Side-chain swaps in a minibinder against an Acidobacteriota lipocalin-like protein

A tryptophan on a β-strand is the landmark of this site on the target, a lipocalin-like domain-containing protein from Acidobacteriota. Nothing here was measured: the structures were predicted, and every statement about binding was inferred from them.

Target sequence: MKIRYLFQLLILTAAAAMSGYAQTDINGTWATGGMSMIGDRNTVTGSVTPSNGNTQKYQFGGDGRFSFVGYLQSTQYGCTTALFNDKQGKYSIEGSTLTLTPSKNFWRQTFSCSPASNKERNYTLERETYDITTKTDEYGKLFICLANEKGETCYRKEK

Starting binder, 75 residues: QKFRVVIDGEDFEPVEHFKDLAPEVLAIAKKSPEAGLKLARQYQSFFVQNNPDLVLEEYEDDDGTVVVRLRPRGQ

The predicted pose of the binder on its target:
Amino acid sequence: MKIRYLFQLLILTAAAAMSGYAQTDINGTWATGGMSMIGDRNTVTGSVTPSNGNTQKYQFGGDGRFSFVGYLQSTQYGCTTALFNDKQGKYSIEGSTLTLTPSKNFWRQTFSCSPASNKERNYTLERETYDITTKTDEYGKLFICLANEKGETCYRKEK
Amino acid sequence: QKFRVVIDGEDFEPVEHFKDLAPEVLAIAKKSPEAGLKLARQYQSFFVQNNPDLVLEEYEDDDGTVVVRLRPRGQ
Repeated sequence: MKIRYLFQLLILTAAAAMSGYAQTDINGTWATGGMSMIGDRNTVTGSVTPSNGNTQKYQFGGDGRFSFVGYLQSTQYGCTTALFNDKQGKYSIEGSTLTLTPSKNFWRQTFSCSPASNKERNYTLERETYDITTKTDEYGKLFICLANEKGETCYRKEK
Repeated sequence: QKFRVVIDGEDFEPVEHFKDLAPEVLAIAKKSPEAGLKLARQYQSFFVQNNPDLVLEEYEDDDGTVVVRLRPRGQ
């Protein structure tokens, strides 16, 4: 009985069980906080005006699916750049390795002062691999940190 | 303090986002180099979680001008 390739066909239903048992504690929504808008603090002689942000959100489901939303909005000298990235697909965890397999990678960009550069497109779907760790801050808030060769980003649980 | 923003990348195959975003950084930097730098840092921070499109380099030249050089990540 040749189990490796026959097991791959069965694994369309069973591999989720093996992958899912390891890391159910990442279920939920995880986000970076927006950066304080550096330019906006100086637009009104020392007044601080909350206006723009850079937010990255992951959502991991118990069904082995993920979604990701990245958003940047920045206004400088009356010109607003807005960037939006939406990824969706499947995830798996083996040990401390998180693998994302996107089935959607949508991009939108808008420039209020250069609207001819406005664009929407779907990008190629590349597998992403991270080392994942869990951290807790001094207030007891839970974070996951995703790291690869380019750096590490930590996301706070939103609940 | 003088600032100059230099954008490289004409000789690289562009990263998909750099082509449209670098001109906006340059246009803002012509009005204020500090504002252009802020936008470039926000752009770099936005992509650092997945695959940064910019490499940001800073140095001071001989006349005391701070030069901020933005280039796409190489192939």

That tryptophan is Trp107. The target's Leu72, Leu83 and Phe111 add more nonpolar surface, with Lys119, Arg121, Tyr123 and Lys150 around the edges. The binder met this site mainly with two helices. Each round made one swap in the binder and compared it with the working design, meaning the best one so far.

Round 1. Gln42→Glu, in the second helix, was predicted to bind worse. The glutamine had rested against the target's Leu72 and hydrogen-bonded to its Ser74, whereas the variant could not be placed with confidence. Glutamate has nearly the same shape but lacks the amide's donor group, and its charge may have been costly beside a leucine.

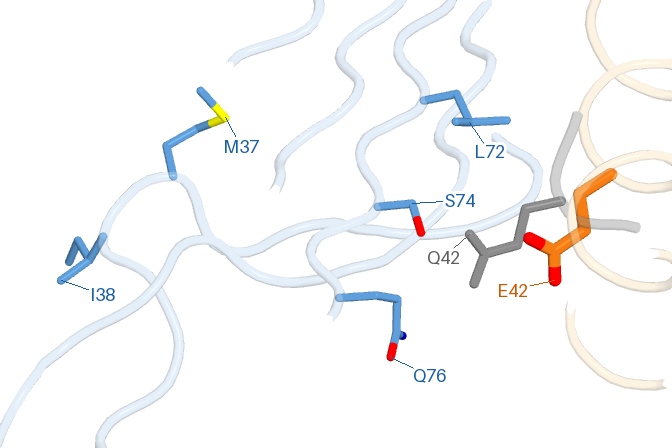
Gln42→Glu near the target's Leu72, Ser74 and Gln76, with the old side chain in gray, the new one in orange and target residues in blue. Only one of the repeated predictions is pictured each time, with dashes for its possible hydrogen bonds; only those that persist from model to model count as bonds in the text.

Round 2. Leu21→Gln, in the first helix, scored below the working design and left the binding arrangement uncertain. The leucine had lain against the target's Leu83 and Phe111. An amide pays to shed its water, and those two side chains probably offered little in return.

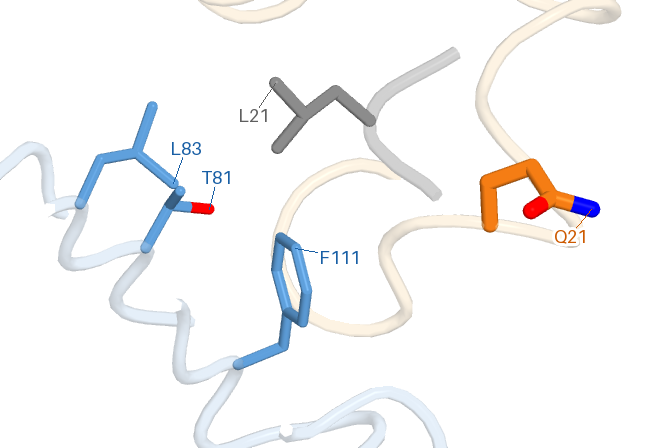
Leu21→Gln, with the variant overlaid on the earlier pose, beside the target's Thr81, Leu83 and Phe111.

Round 3. Phe46→Ser came out behind in the prediction, with no reliable model of the complex. From the second helix, the ring had reached the target's Asn54, Gly70, Tyr71, Leu72, Leu83 and Trp107. Glycine leaves room on a strand for a partner's side chain, and serine was presumably too small to fill it.

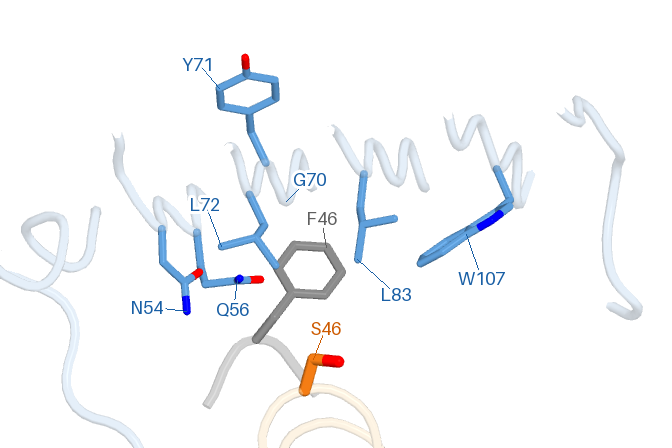
Phe46→Ser, with the variant overlaid on the earlier pose, among target residues including Gly70, Leu72, Leu83 and Trp107.

Round 4. Leu39→Phe, also in the second helix, was computed to be unfavorable. The leucine had only grazed the target's Ser74 and Thr81, and the variant had no dependable placement. A rigid ring may have crowded the interface or the binder's own core, though such light contacts cannot settle that.

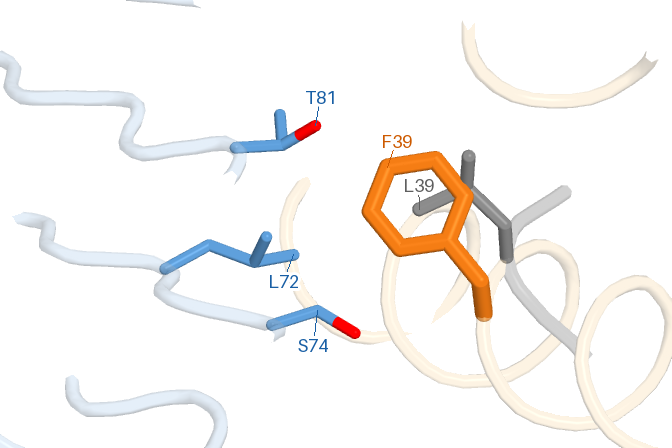
Leu39→Phe beside the target's Leu72, Ser74 and Thr81.

Round 5. Glu16→Asp, in the first helix, scored about level with the working design and was not kept. The glutamate had leaned on the target's Tyr123, while the shorter aspartate just brushed its Arg121. In this design, the tyrosine contact seemed dispensable.

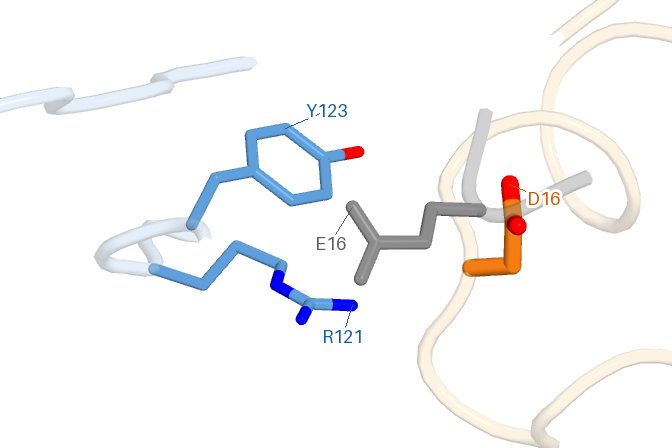
Glu16→Asp with the target's Arg121 and Tyr123.

Round 6. With Ala35→Pro, the binder was predicted to bind more weakly, and its position became doubtful. The alanine sat early in the second helix, against the target's Tyr77. Proline restricts the backbone and lacks an amide hydrogen, so it may have disturbed the helix where it met that ring.

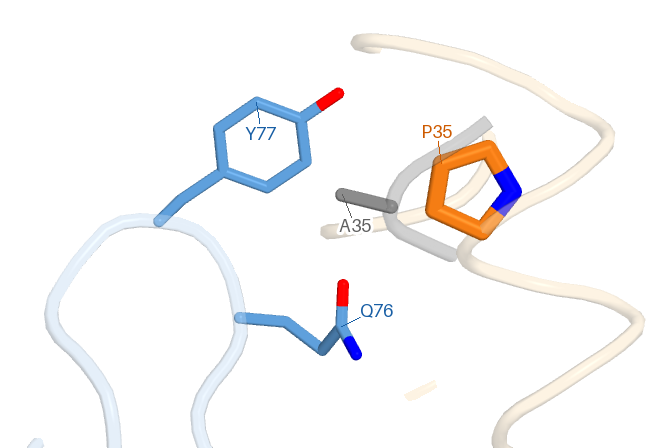
Ala35→Pro next to the target's Gln76 and Tyr77.

Round 7. Lys38→Leu came out behind in the prediction. This second-helix lysine had made only glancing contact with the target's Gln76, yet the leucine variant gave no trustworthy complex. The contacts do not explain the loss.

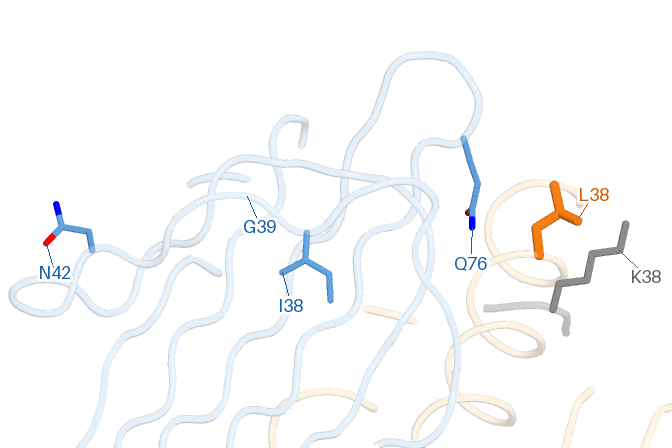
Lys38→Leu near the target's Ile38, Asn42 and Gln76.

Round 8. Leu21→Asn was predicted to bind worse. Nothing could be modelled confidently in place of the leucine's contacts with the target's Leu83 and Phe111. Asparagine is close to leucine in shape, so this result and the glutamine one both suggested a need for nonpolar character.

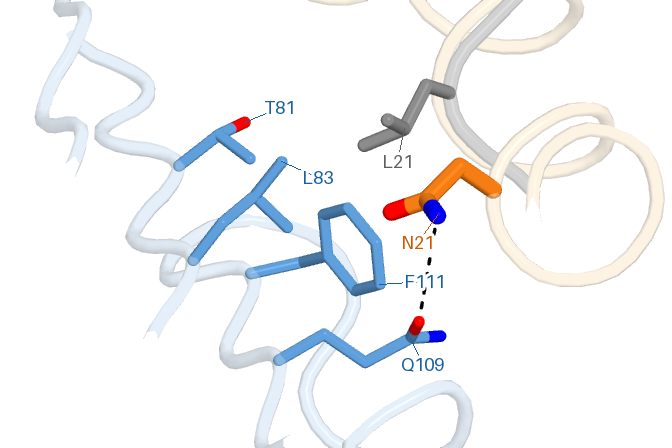
Leu21→Asn facing the target's Leu83, Gln109 and Phe111.

Round 9. Glu16→Leu scored below the working design, without a settled binding arrangement. Leucine might have been expected to suit the target's Tyr123, which the glutamate had touched. Since aspartate had been tolerated, the negative charge may have mattered more, with the target's Lys119 and Arg121 nearby.

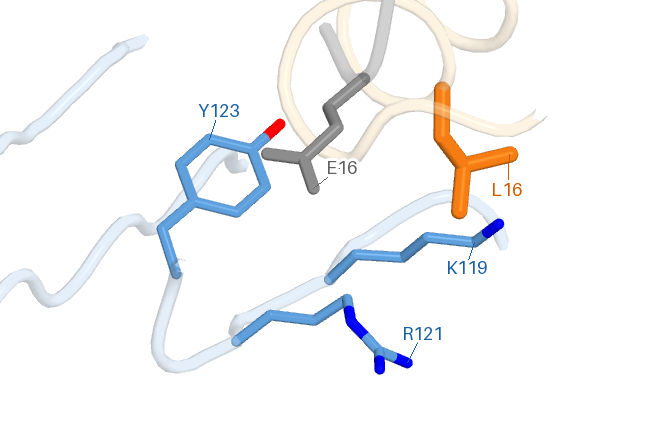
Glu16→Leu near the target's Lys119, Arg121 and Tyr123.

Round 10. Pro52→Val, in the loop after the second helix, was predicted to bind better and became the working design. The proline had rested on the target's Lys150, while the valine lightly touched its Trp107. Elsewhere, the binder's Glu13 settled against the target's Tyr123 and hydrogen-bonded to its Thr124. The binder's Asp20 lost contact with the target's Gln109, and its Glu24 and Ser45 lost hydrogen bonds to the target's Ser114 and Asn54, respectively. Freeing the loop from proline may have let the whole binder reseat.

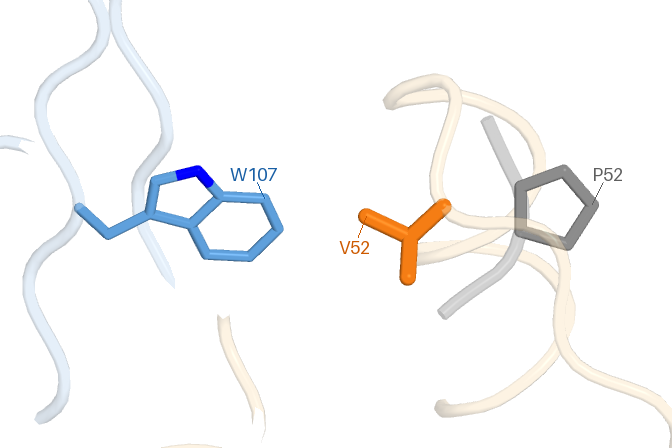
Pro52→Val beside the target's Trp107, with the old binder overlaid on the new pose.

Round 11. Pro14→Leu, early in the first helix, was computed to be unfavorable. Both side chains lay against the target's Trp107 and Tyr123, but the binder's distant Asn51 lost its hydrogen bond to the target's Lys150. Proline often suits the beginning of a helix, so its backbone shape may have been what counted.

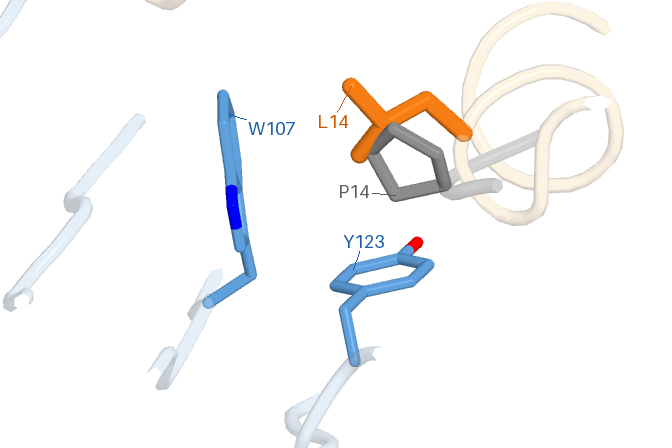
Pro14→Leu against the target's Trp107 and Tyr123.

Round 12. Glu24→Ile scored far below the working design, and its placement was unreliable. At this stage the first-helix glutamate only skimmed the target's Cys79 and Thr81, which hardly accounts for so large a drop. Losing the negative charge is one possible cause.

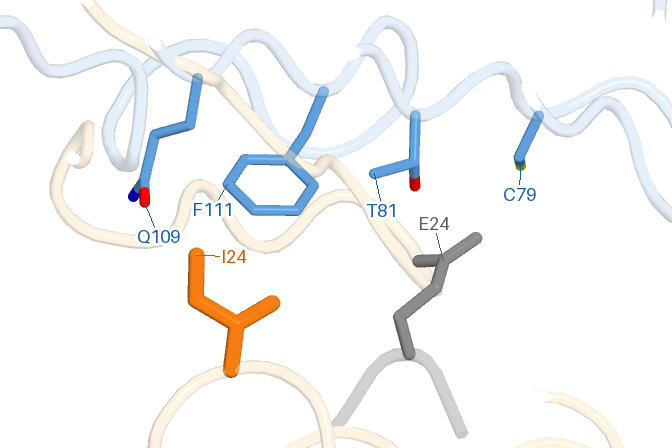
Glu24→Ile, with the variant overlaid on the earlier pose, near the target's Cys79, Thr81 and Phe111.

Round 13. The loop swap Asn51→Tyr was predicted to bind more weakly, with no convincing complex. The asparagine had sat against the target's Glu128 and hydrogen-bonded to its Lys150. A small amide suits such a charged edge, and a bulky ring probably could not reproduce its geometry.

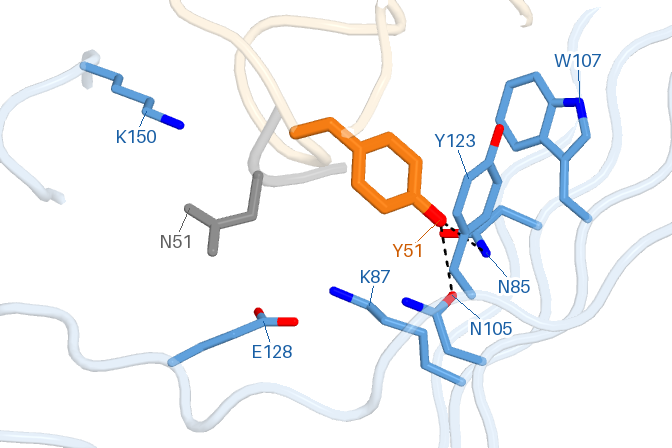
Asn51→Tyr among target residues including Trp107, Glu128 and Lys150.

Round 14. Tyr43→Leu, in the second helix, came out far ahead in the prediction and joined Val52 in the working design. The tyrosine had contacted the target's Leu72 and Thr81, with a hydrogen bond to the latter. Leucine gave up that bond and nestled against the target's Leu72 and Leu83, plausibly a closer nonpolar fit. The first helix changed partners too: the binder's His17 traded a hydrogen bond to the target's Gln109 for one to Arg121 and a backbone one to Lys119. The binder's Glu13 lost its bond to the target's Thr124 backbone, and its Pro14 left the target's Trp107.

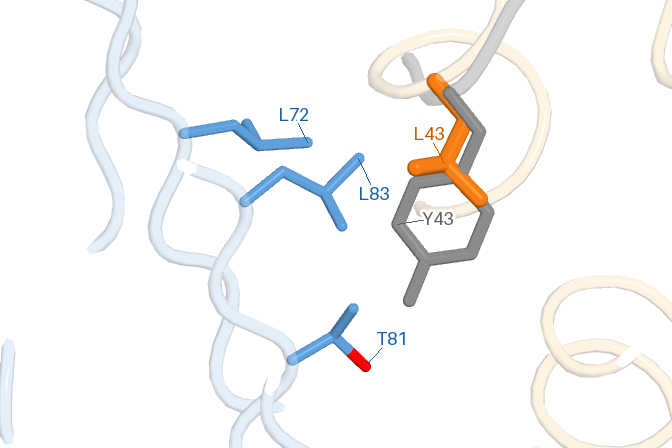
Tyr43→Leu with the target's Leu72, Thr81 and Leu83.

Round 15. Phe46→Trp was predicted to bind far worse. The larger ring kept the target's Gly70, Tyr71, Leu72 and Leu83 but exchanged Trp107 for Asn85. The binder's His17 also lost its hydrogen bonds to the target's Lys119 and Arg121, and a new salt bridge from the binder's Asp20 to that lysine did not make up the difference. The extra bulk likely nudged the binder out of position.

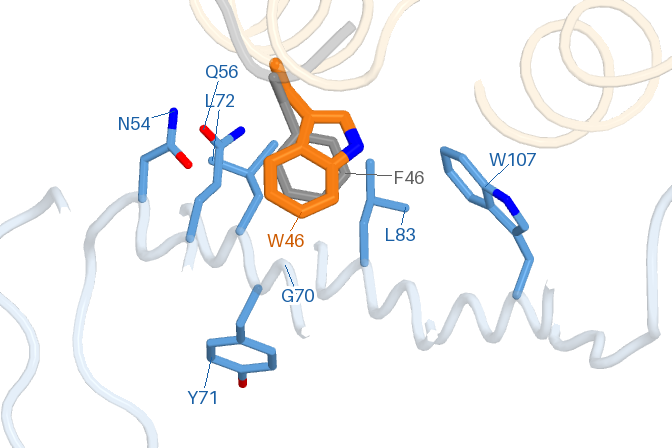
Phe46→Trp among target residues including Gly70, Leu72, Leu83 and Trp107.

Round 16. Glu16→Asp, now made alongside Leu43 and Val52, scored far below the working design. The glutamate had scarcely reached the target's Lys119, whereas aspartate formed a salt bridge with Arg121 and both touched and hydrogen-bonded to Tyr123. Meanwhile, the binder's His17 switched its hydrogen bond from the target's Arg121 to Gln109. Aspartate may have competed for the arginine, which could explain why the swap had been neutral in round 5, before His17 made that bond.

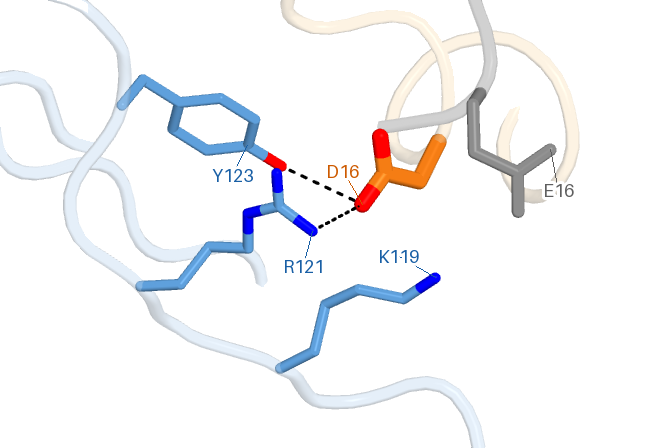
Glu16→Asp with the target's Lys119, Arg121 and Tyr123.

Round 17. Ala27→Lys, in the first helix, came out behind in the prediction. The alanine had no lasting target contact, and the lysine reached a hydrogen bond with the target's Ser114. The binder's Asp20 traded the target's Ser117 for a salt bridge with Lys119. However, the binder's Leu43 came off the target's Leu72, and its Asn51 lost a bond to the target's Asn148. The new peripheral contacts apparently did not repay those losses.

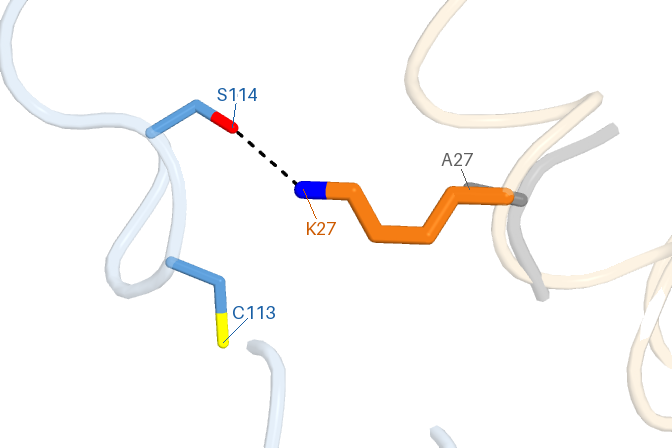
Ala27→Lys near the target's Cys113 and Ser114.

Round 18. Phe46→Thr was computed to be strongly unfavorable, and the complex was left uncertain. Like serine, threonine is small and polar, and it probably could not span the target surface from Gly70 and Leu72 to Leu83 and Trp107. Together with the tryptophan result, this pointed to a narrow size preference.

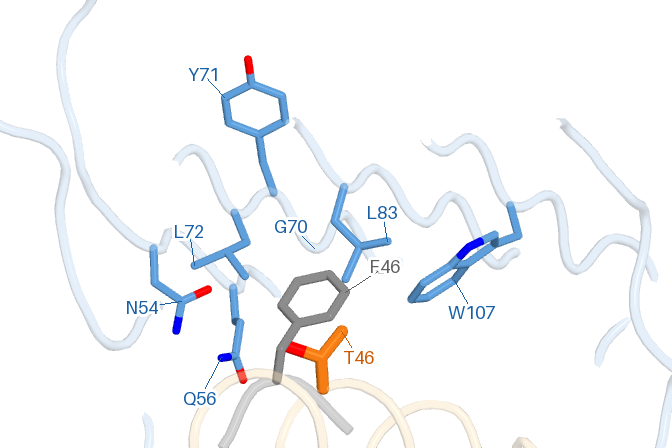
Phe46→Thr among target residues including Gly70, Leu72, Leu83 and Trp107.

Round 19. Glu24→Arg was predicted to bind far more weakly. By now the glutamate lay against the target's Phe111 and hydrogen-bonded to its Ser114, and arginine did both as well. The changes came elsewhere: despite some new contacts, the binder's His17, Ala35 and Asn51 parted from the target's Arg121, Tyr77 and Asn148, respectively. Arginine and isoleucine both removed a negative charge, a possible common cause that the local contacts do not establish.

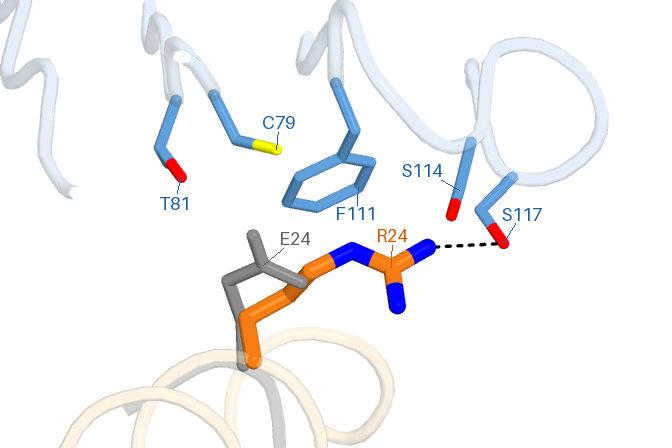
Glu24→Arg near the target's Phe111, Ser114 and Ser117.

The best design overall was the one from round 14, carrying Tyr43→Leu and Pro52→Val. It scored far above the starting binder, and its interface was predicted with confidence.

Final binder: QKFRVVIDGEDFEPVEHFKDLAPEVLAIAKKSPEAGLKLARQLQSFFVQNNVDLVLEEYEDDDGTVVVRLRPRGQ

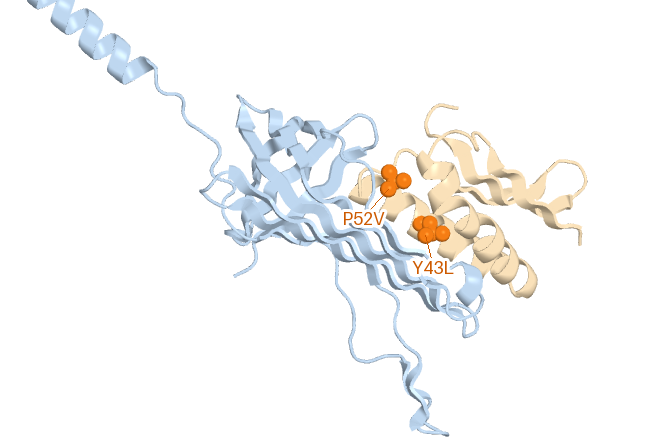
The whole final complex, with the target in pale blue, the binder in pale orange and the side chains that differ from the start as orange spheres.

For this target, the predictions favor a closely fitted nonpolar center. On the binder, that means phenylalanine at 46 to span the target's Gly70 to Trp107, leucine at 21 against its Leu83 and Phe111, and leucine at 43 against its Leu72 and Leu83. Valine is preferred to proline at 52, beside the target's Trp107.

Around that center, they favor neutral amides at binder positions 42 and 51, bonding to the target's Ser74 and to its Asn148 and Lys150, respectively. Glutamate is preferred at 16 and 24, proline at 14 and alanine at 35. The binder's His17 was never swapped, but its bond to the target's Arg121 arrived with the largest predicted gain and vanished in several large losses.

The predictions argue against polar side chains at 21, small polar or oversized ones at 46, aromatic bulk at 39 and 51, proline at 35, lysine at 27, and giving up the charge at 16, 24 or 38. They also discourage adding an edge hydrogen bond or salt bridge at the expense of contacts already in place.